# Mutating a nanobody against a PadR family protein

Target, transcription regulator PadR N-terminal domain-containing protein: MISADAIRGYIDLIVLSLLKRQPSYAYDLAKTITEVSDGEYTIKQTTLYTALKRLESAGLAASYAGVSDSGKSRTYYRLTSEGTAHLAAKVSEWEDTKTLIDRFAKGAH

Starting binder, a 113-residue nanobody: DVQLQASGGGSVQAGGSLRLSCVASQNILNIYVMGWYRQVPGSQRERVALIYPGGTDYAGSVEGRFTISRDNAKNSIYLQMNNLKPEDSAVYYCRAMDRGSYWGQGTQVTVSS

The site lay along a helical stretch of the target, with small alanines flanked by polar and acidic residues. In the binder's CDR1 loop, Tyr32 rested against target Ala89, Ser92 and Glu93 and hydrogen-bonded to Asp96, while Val33 met target Ala85. In CDR2, Leu50 lay against target Ser81 and Glu82, Tyr52 against Ala85 and Ala88, and Pro53 against Ala89 and Ser92. Binder Asp57 and framework Arg47 hydrogen-bonded to target Ser81, and framework Tyr37 to target Glu82.

Numbering is sequential along each chain and follows no antibody scheme. All structures and binding outcomes were computed, not measured.

## Proline 53 to lysine, aspartate 57 to asparagine

These mutations were predicted to weaken binding relative to the starting design. They replaced two CDR2 residues, the proline lying on target Ala89 and Ser92 and the aspartate bonded to target Ser81. The candidate could not be placed reliably, so its new contacts were unknown.

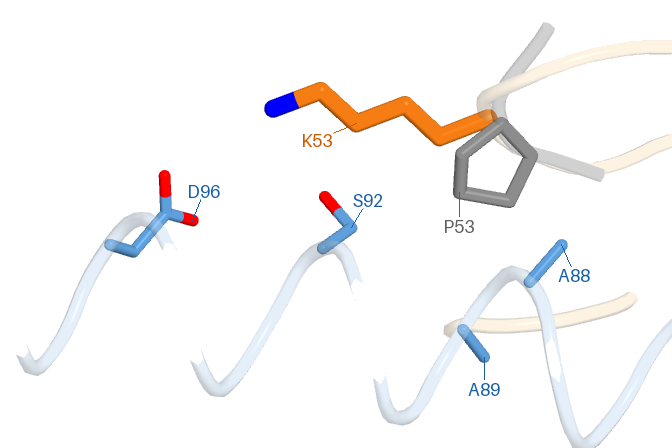
Proline 53 to lysine, overlaid on the earlier pose near target Ala89, Ser92 and Asp96, with the old side chain gray, the new one orange and target residues blue. These views use one predicted model apiece and draw its polar contacts as dashes; only those that persist from model to model count as bonds in the text.

## Proline 53 to glycine, glycine 54 to serine

With this pair introduced, much looser binding was expected. Binder Pro53 had met the helix, whereas Gly54 had no steady contact. Trading rigid proline for flexible glycine may have loosened CDR2, but no dependable structure emerged to confirm it.

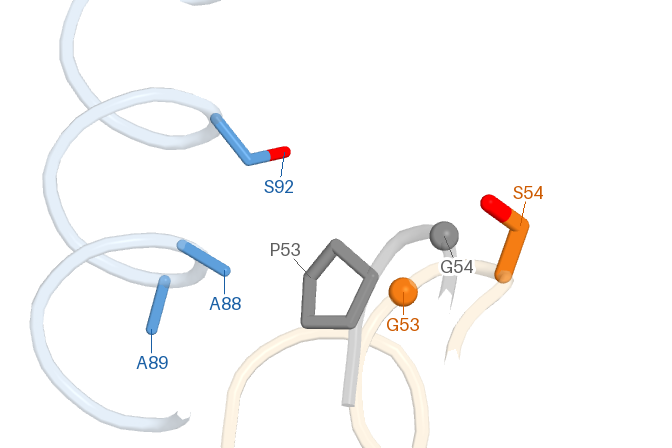
Proline 53 to glycine and glycine 54 to serine, overlaid on the earlier pose near target Ala88, Ala89 and Ser92.

## Leucine 50 to arginine, proline 53 to arginine

The predicted change in binding was a large decrease. Two long, charged side chains replaced compact ones that had fitted against target Ser81, Glu82, Ala89 and Ser92. Crowding may have outweighed any attraction to the acidic helix, though the candidate's placement was uncertain.

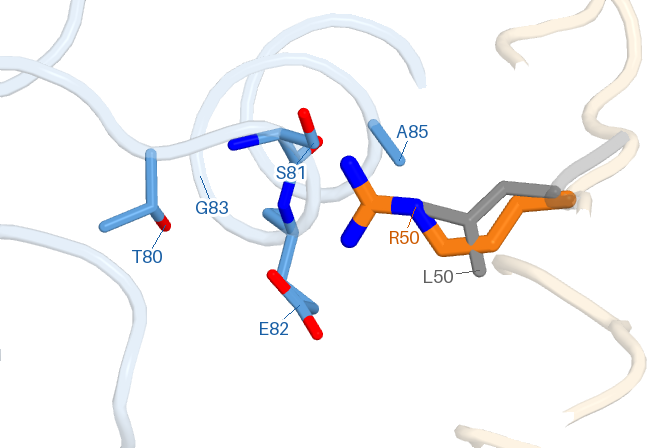
Leucine 50 to arginine, overlaid on the earlier pose near target Ser81, Glu82 and Ala85.

## Tyrosine 32 to arginine, tyrosine 52 to tryptophan

Modelled binding weakened relative to the starting design. The binder lost the ring lying along target Ala89, Ser92 and Glu93 and enlarged the one over Ala85 and Ala88. With both changed together and no trustworthy pose, their effects could not be separated.

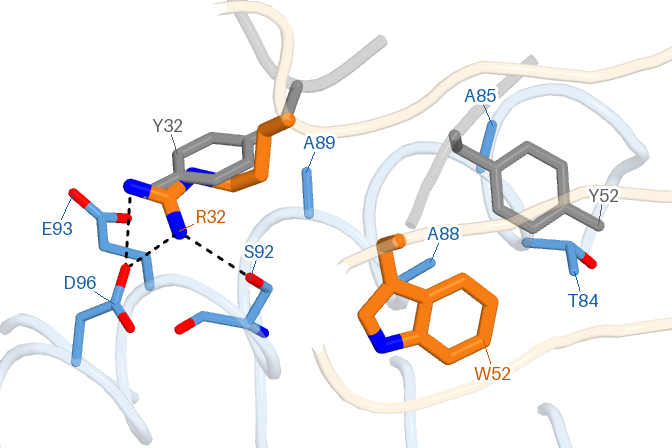
Tyrosine 32 to arginine and tyrosine 52 to tryptophan, near target Ala85, Ala88, Glu93 and Asp96.

## Tyrosine 32 to valine, proline 53 to glutamine

Introducing these mutations gave much looser predicted binding. Both original residues had met target Ala89 and Ser92, and valine lacked a hydroxyl for the bond to target Asp96. The new contacts remained unresolved.

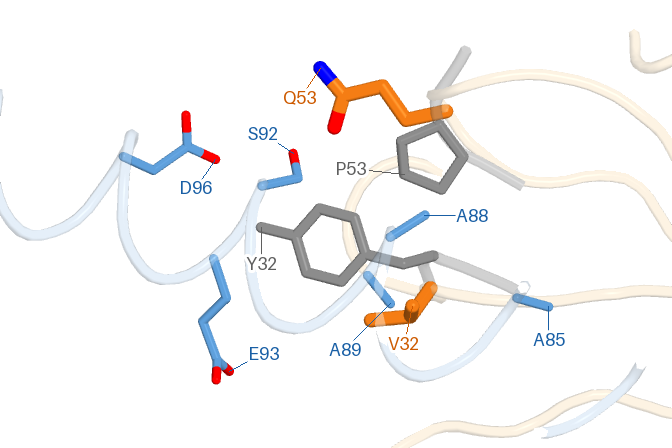
Tyrosine 32 to valine and proline 53 to glutamine, overlaid on the earlier pose near target Ala89, Ser92 and Asp96.

## Leucine 50 to valine, tyrosine 52 to glutamate, arginine 95 to lysine

The computed effect was a steep drop in binding. Valine shortened the side chain facing target Ser81 and Glu82, and glutamate put a charge where a ring had covered two target alanines. Arg95, in CDR3, had only grazed target Glu82. Lost packing was a plausible cause, but no firm pose resulted.

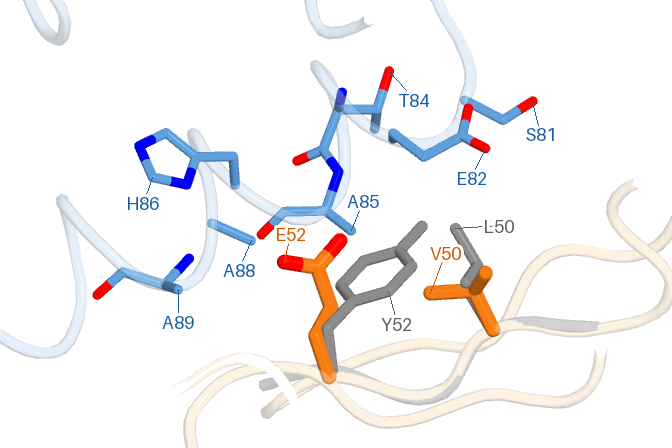
Tyrosine 52 to glutamate and leucine 50 to valine, overlaid on the earlier pose near target Ser81, Glu82, Ala85 and Ala88.

## Arginine 95 to glutamate

This mutation was predicted to weaken binding greatly relative to the starting design. Although the arginine's contact with target Glu82 was light, reversing its charge may have set two acids against each other. The candidate had no reliable placement.

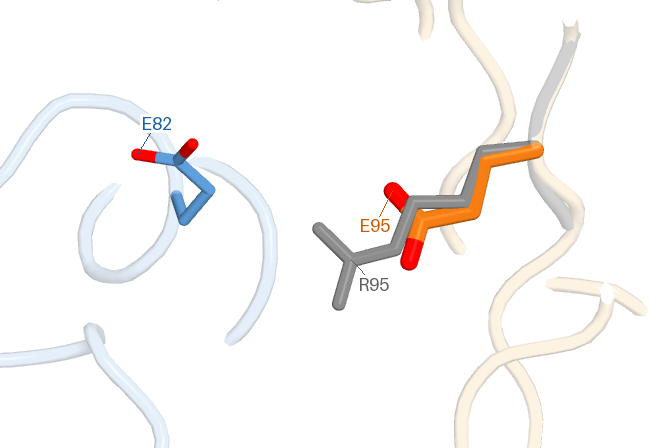
Arginine 95 to glutamate, overlaid on the earlier pose near target Glu82.

## Valine 33 to tryptophan, tyrosine 52 to tryptophan, glycine 54 to serine

With these three mutations, much tighter binding was predicted, and the candidate became the best design so far. Where Val33 had met only target Ala85, Trp33 spread across Glu82, Ala85 and His86 and hydrogen-bonded to His86. Binder Trp52 still covered target Ala85 and Ala88, and Ser54 brushed Ala88.

Nearby, binder Tyr32 gained contact with target His86 and Lys90, including a hydrogen bond to the lysine, while binder Pro53 left Ala89 and Ser92. The small alanines probably gave broad rings room to lie close to the helix, though this candidate alone could not apportion the gain.

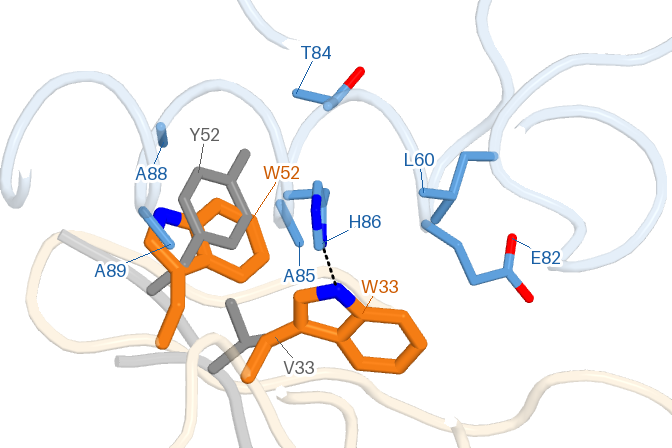
Valine 33 to tryptophan and tyrosine 52 to tryptophan, near target Glu82, Ala85, His86 and Ala88.

## Tyrosine 32 to leucine

The predicted change from the new best design was a large decrease in binding. The tyrosine had lain against target His86, Ala89, Lys90 and Glu93, hydrogen-bonding to the last two. Leucine offered neither a flat ring nor a hydroxyl, a likely explanation, although its own contacts were undetermined.

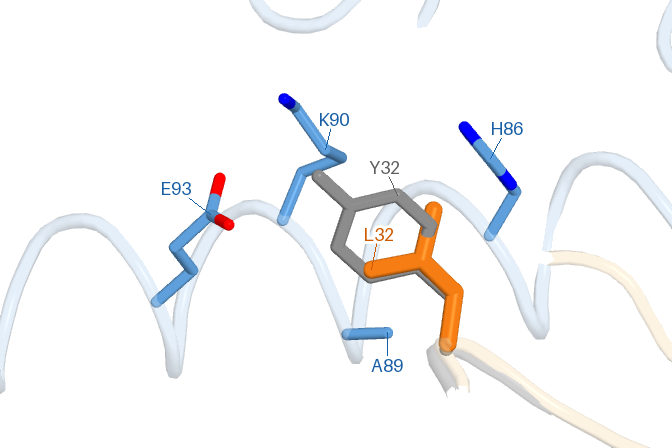
Tyrosine 32 to leucine, overlaid on the earlier pose near target His86, Ala89, Lys90 and Glu93.

## Tryptophan 33 to isoleucine, aspartate 57 to threonine

Computed binding weakened sharply relative to the best design so far. Isoleucine could not supply tryptophan's broad surface or its hydrogen bond to target His86. Binder Asp57 by then only skimmed target Ser81, making the lost ring the likelier cause, but the mutations were not separated and the pose was uncertain.

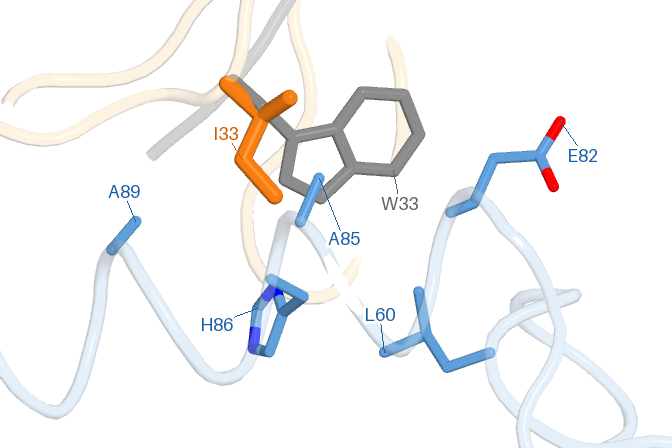
Tryptophan 33 to isoleucine, near target Glu82, Ala85 and His86.

## Methionine 97 to glutamate

Introducing glutamate here gave much looser modelled binding. The CDR3 methionine had lightly touched target Ala58, Leu60 and His86. No dependable pose emerged, but a charge may have been costly to bury beside this partly nonpolar patch.

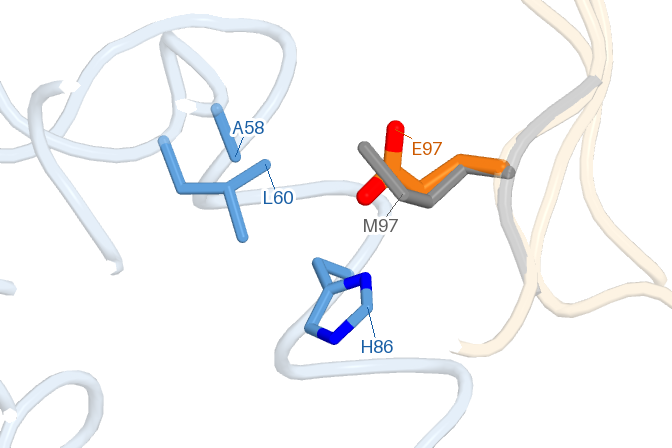
Methionine 97 to glutamate, overlaid on the earlier pose near target Ala58, Leu60 and His86.

## Arginine 95 to lysine, aspartate 98 to asparagine

The predicted change in binding was an increase, and both CDR3 mutations were carried forward. The contacts did not explain it: Arg95 had hydrogen-bonded to the backbone of target Ala58, Lys95 had no steady partner, and binder residue 98 grazed target His86 before and after. Removing a negative charge may have suited the acidic site.

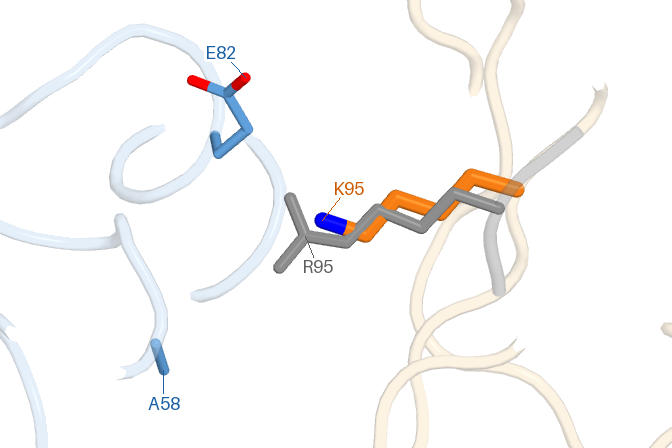
Arginine 95 to lysine, near target Ala58 and Glu82.

## Tryptophan 33 to glutamate, leucine 50 to isoleucine, aspartate 57 to serine

These mutations were predicted to weaken binding greatly relative to the best design so far. An acid replaced the ring lying on target Glu82, Ala85 and His86, possibly adding repulsion to lost packing. The other two altered side chains beside target Ser81 and may have contributed. The binding geometry was unresolved.

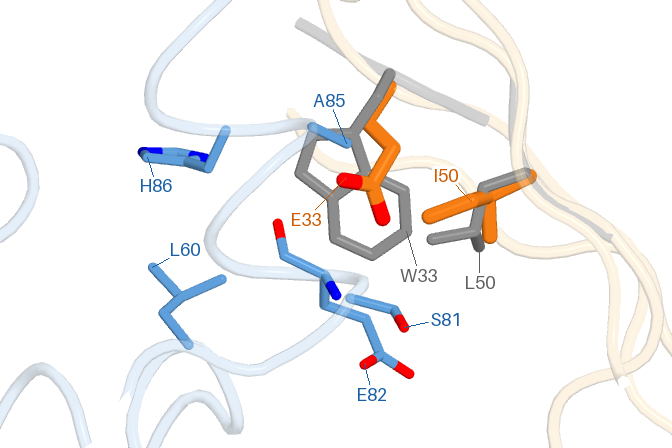
Tryptophan 33 to glutamate and leucine 50 to isoleucine, overlaid on the earlier pose near target Ser81, Glu82 and His86.

## Proline 53 to lysine

With this mutation introduced alone, tighter binding was expected, and the candidate became the best design so far. The proline no longer had a steady contact, whereas lysine just reached target Asp96, suggesting a charge attraction. The first candidate, which also carried this lysine, may have fared differently because its parent's proline still met the helix, or because binder Asp57 changed too.

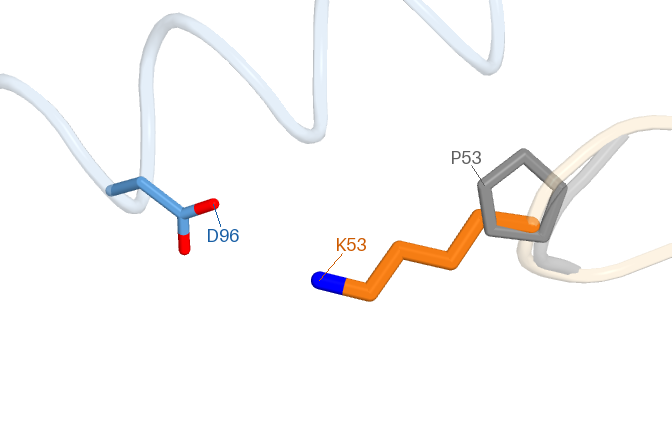
Proline 53 to lysine, near target Asp96.

## Serine 54 to threonine

The computed change in binding was essentially none, and serine was kept. Threonine retained the light contact with target Ala88 and added another with Ser92, apparently too glancing to matter.

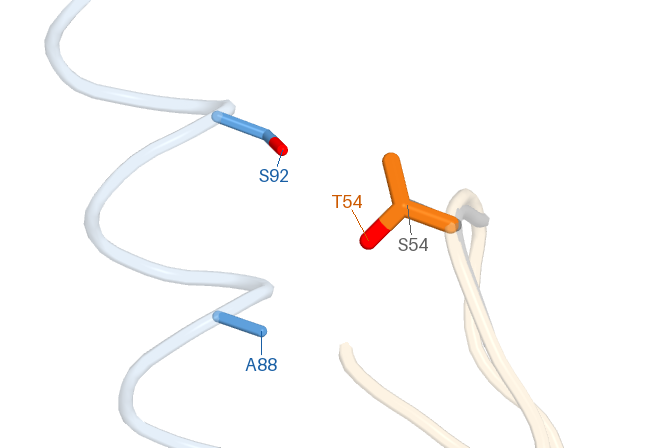
Serine 54 to threonine, near target Ala88 and Ser92.

## Tyrosine 32 to histidine, tryptophan 52 to threonine, lysine 53 to glutamate

Modelled binding weakened greatly relative to the best design so far. Two large rings that had covered the helix between target Ala85 and Glu93 gave way to smaller side chains, and the charge near target Asp96 was reversed. Any of these could have hurt, and no reliable structure distinguished them.

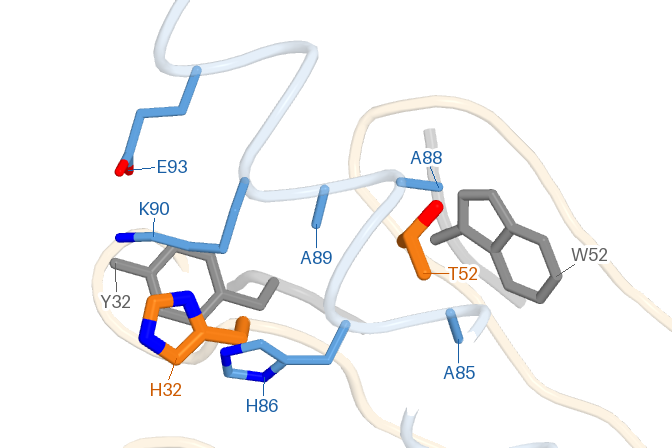
Tyrosine 32 to histidine and tryptophan 52 to threonine, near target Ala85, Ala88, Lys90 and Glu93.

## Tyrosine 32 to phenylalanine, lysine 53 to isoleucine, aspartate 57 to lysine

Introducing this trio gave much looser predicted binding. Phenylalanine kept the ring but lacked the hydroxyl for bonding to target Lys90 and Glu93. The binder also lost its charge near target Asp96 and reversed the one near Ser81, so the hydroxyl's share was unknown, as was the new pose.

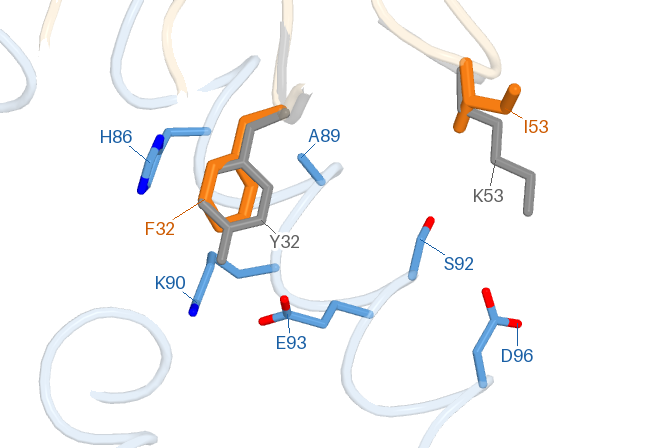
Tyrosine 32 to phenylalanine and lysine 53 to isoleucine, overlaid on the earlier pose near target Lys90, Glu93 and Asp96.

## Tryptophan 52 to tyrosine

The predicted effect of this reversion was a large decrease in binding, isolating Trp52 as important in this background. Both rings lay on target Ala85 and Ala88, so their partners did not explain the difference. The larger indole may have covered the alanines more completely.

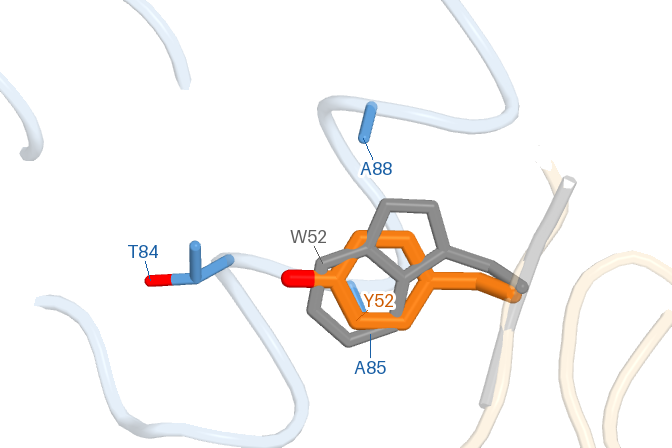
Tryptophan 52 to tyrosine, near target Thr84, Ala85 and Ala88.

## Tyrosine 32 to isoleucine

Computed binding weakened relative to the best design so far. Isoleucine still met target His86 and Lys90 but lost Ala89, Glu93 and both hydrogen bonds. Binder Trp52 picked up target Ala89 and binder Leu50 left target Ser81, suggesting a shift that did not make up for the tyrosine.

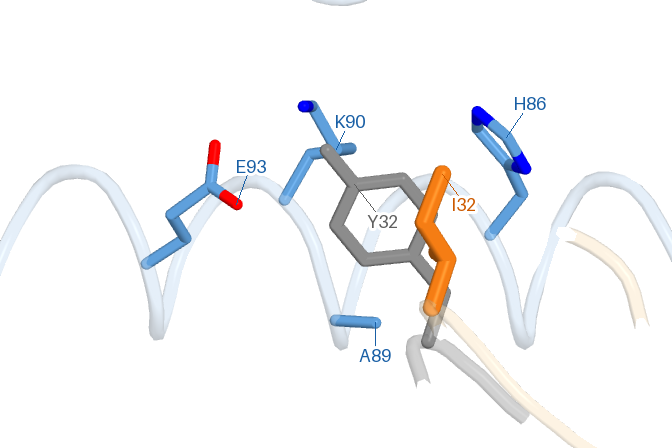
Tyrosine 32 to isoleucine, near target His86, Ala89, Lys90 and Glu93.

## The resulting design and what the predictions favored

Best design overall: DVQLQASGGGSVQAGGSLRLSCVASQNILNIYWMGWYRQVPGSQRERVALIWKSGTDYAGSVEGRFTISRDNAKNSIYLQMNNLKPEDSAVYYCKAMNRGSYWGQGTQVTVSS

It was predicted to bind far better than the start, with a confidently modelled interface. It carried valine 33 to tryptophan, tyrosine 52 to tryptophan, proline 53 to lysine, glycine 54 to serine, arginine 95 to lysine and aspartate 98 to asparagine.

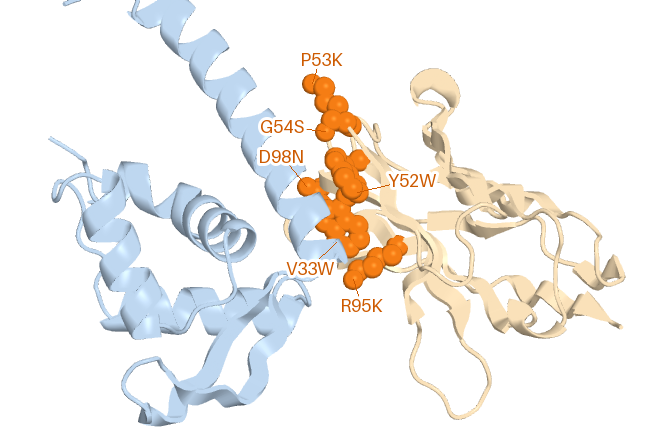
The final complex, with the target pale blue, the binder pale orange and the mutated side chains as orange spheres.

The predictions favored three aromatic binder residues along the helix: Tyr32 bonding to target Lys90 and Glu93, Trp33 spanning target Glu82, Ala85 and His86, and Trp52 covering target Ala85 and Ala88. Binder Leu50 and the unvaried Tyr37 and Arg47 held the end at target Ser81 and Glu82. At the binder's edges, lysine was favored at 53 in the later background, serine and threonine served equally at 54, and Lys95 with Asn98 helped as a pair.

The predictions argued against smaller or charged replacements for the three rings, and against glutamate at binder positions 95 and 97, even where the original contact was light.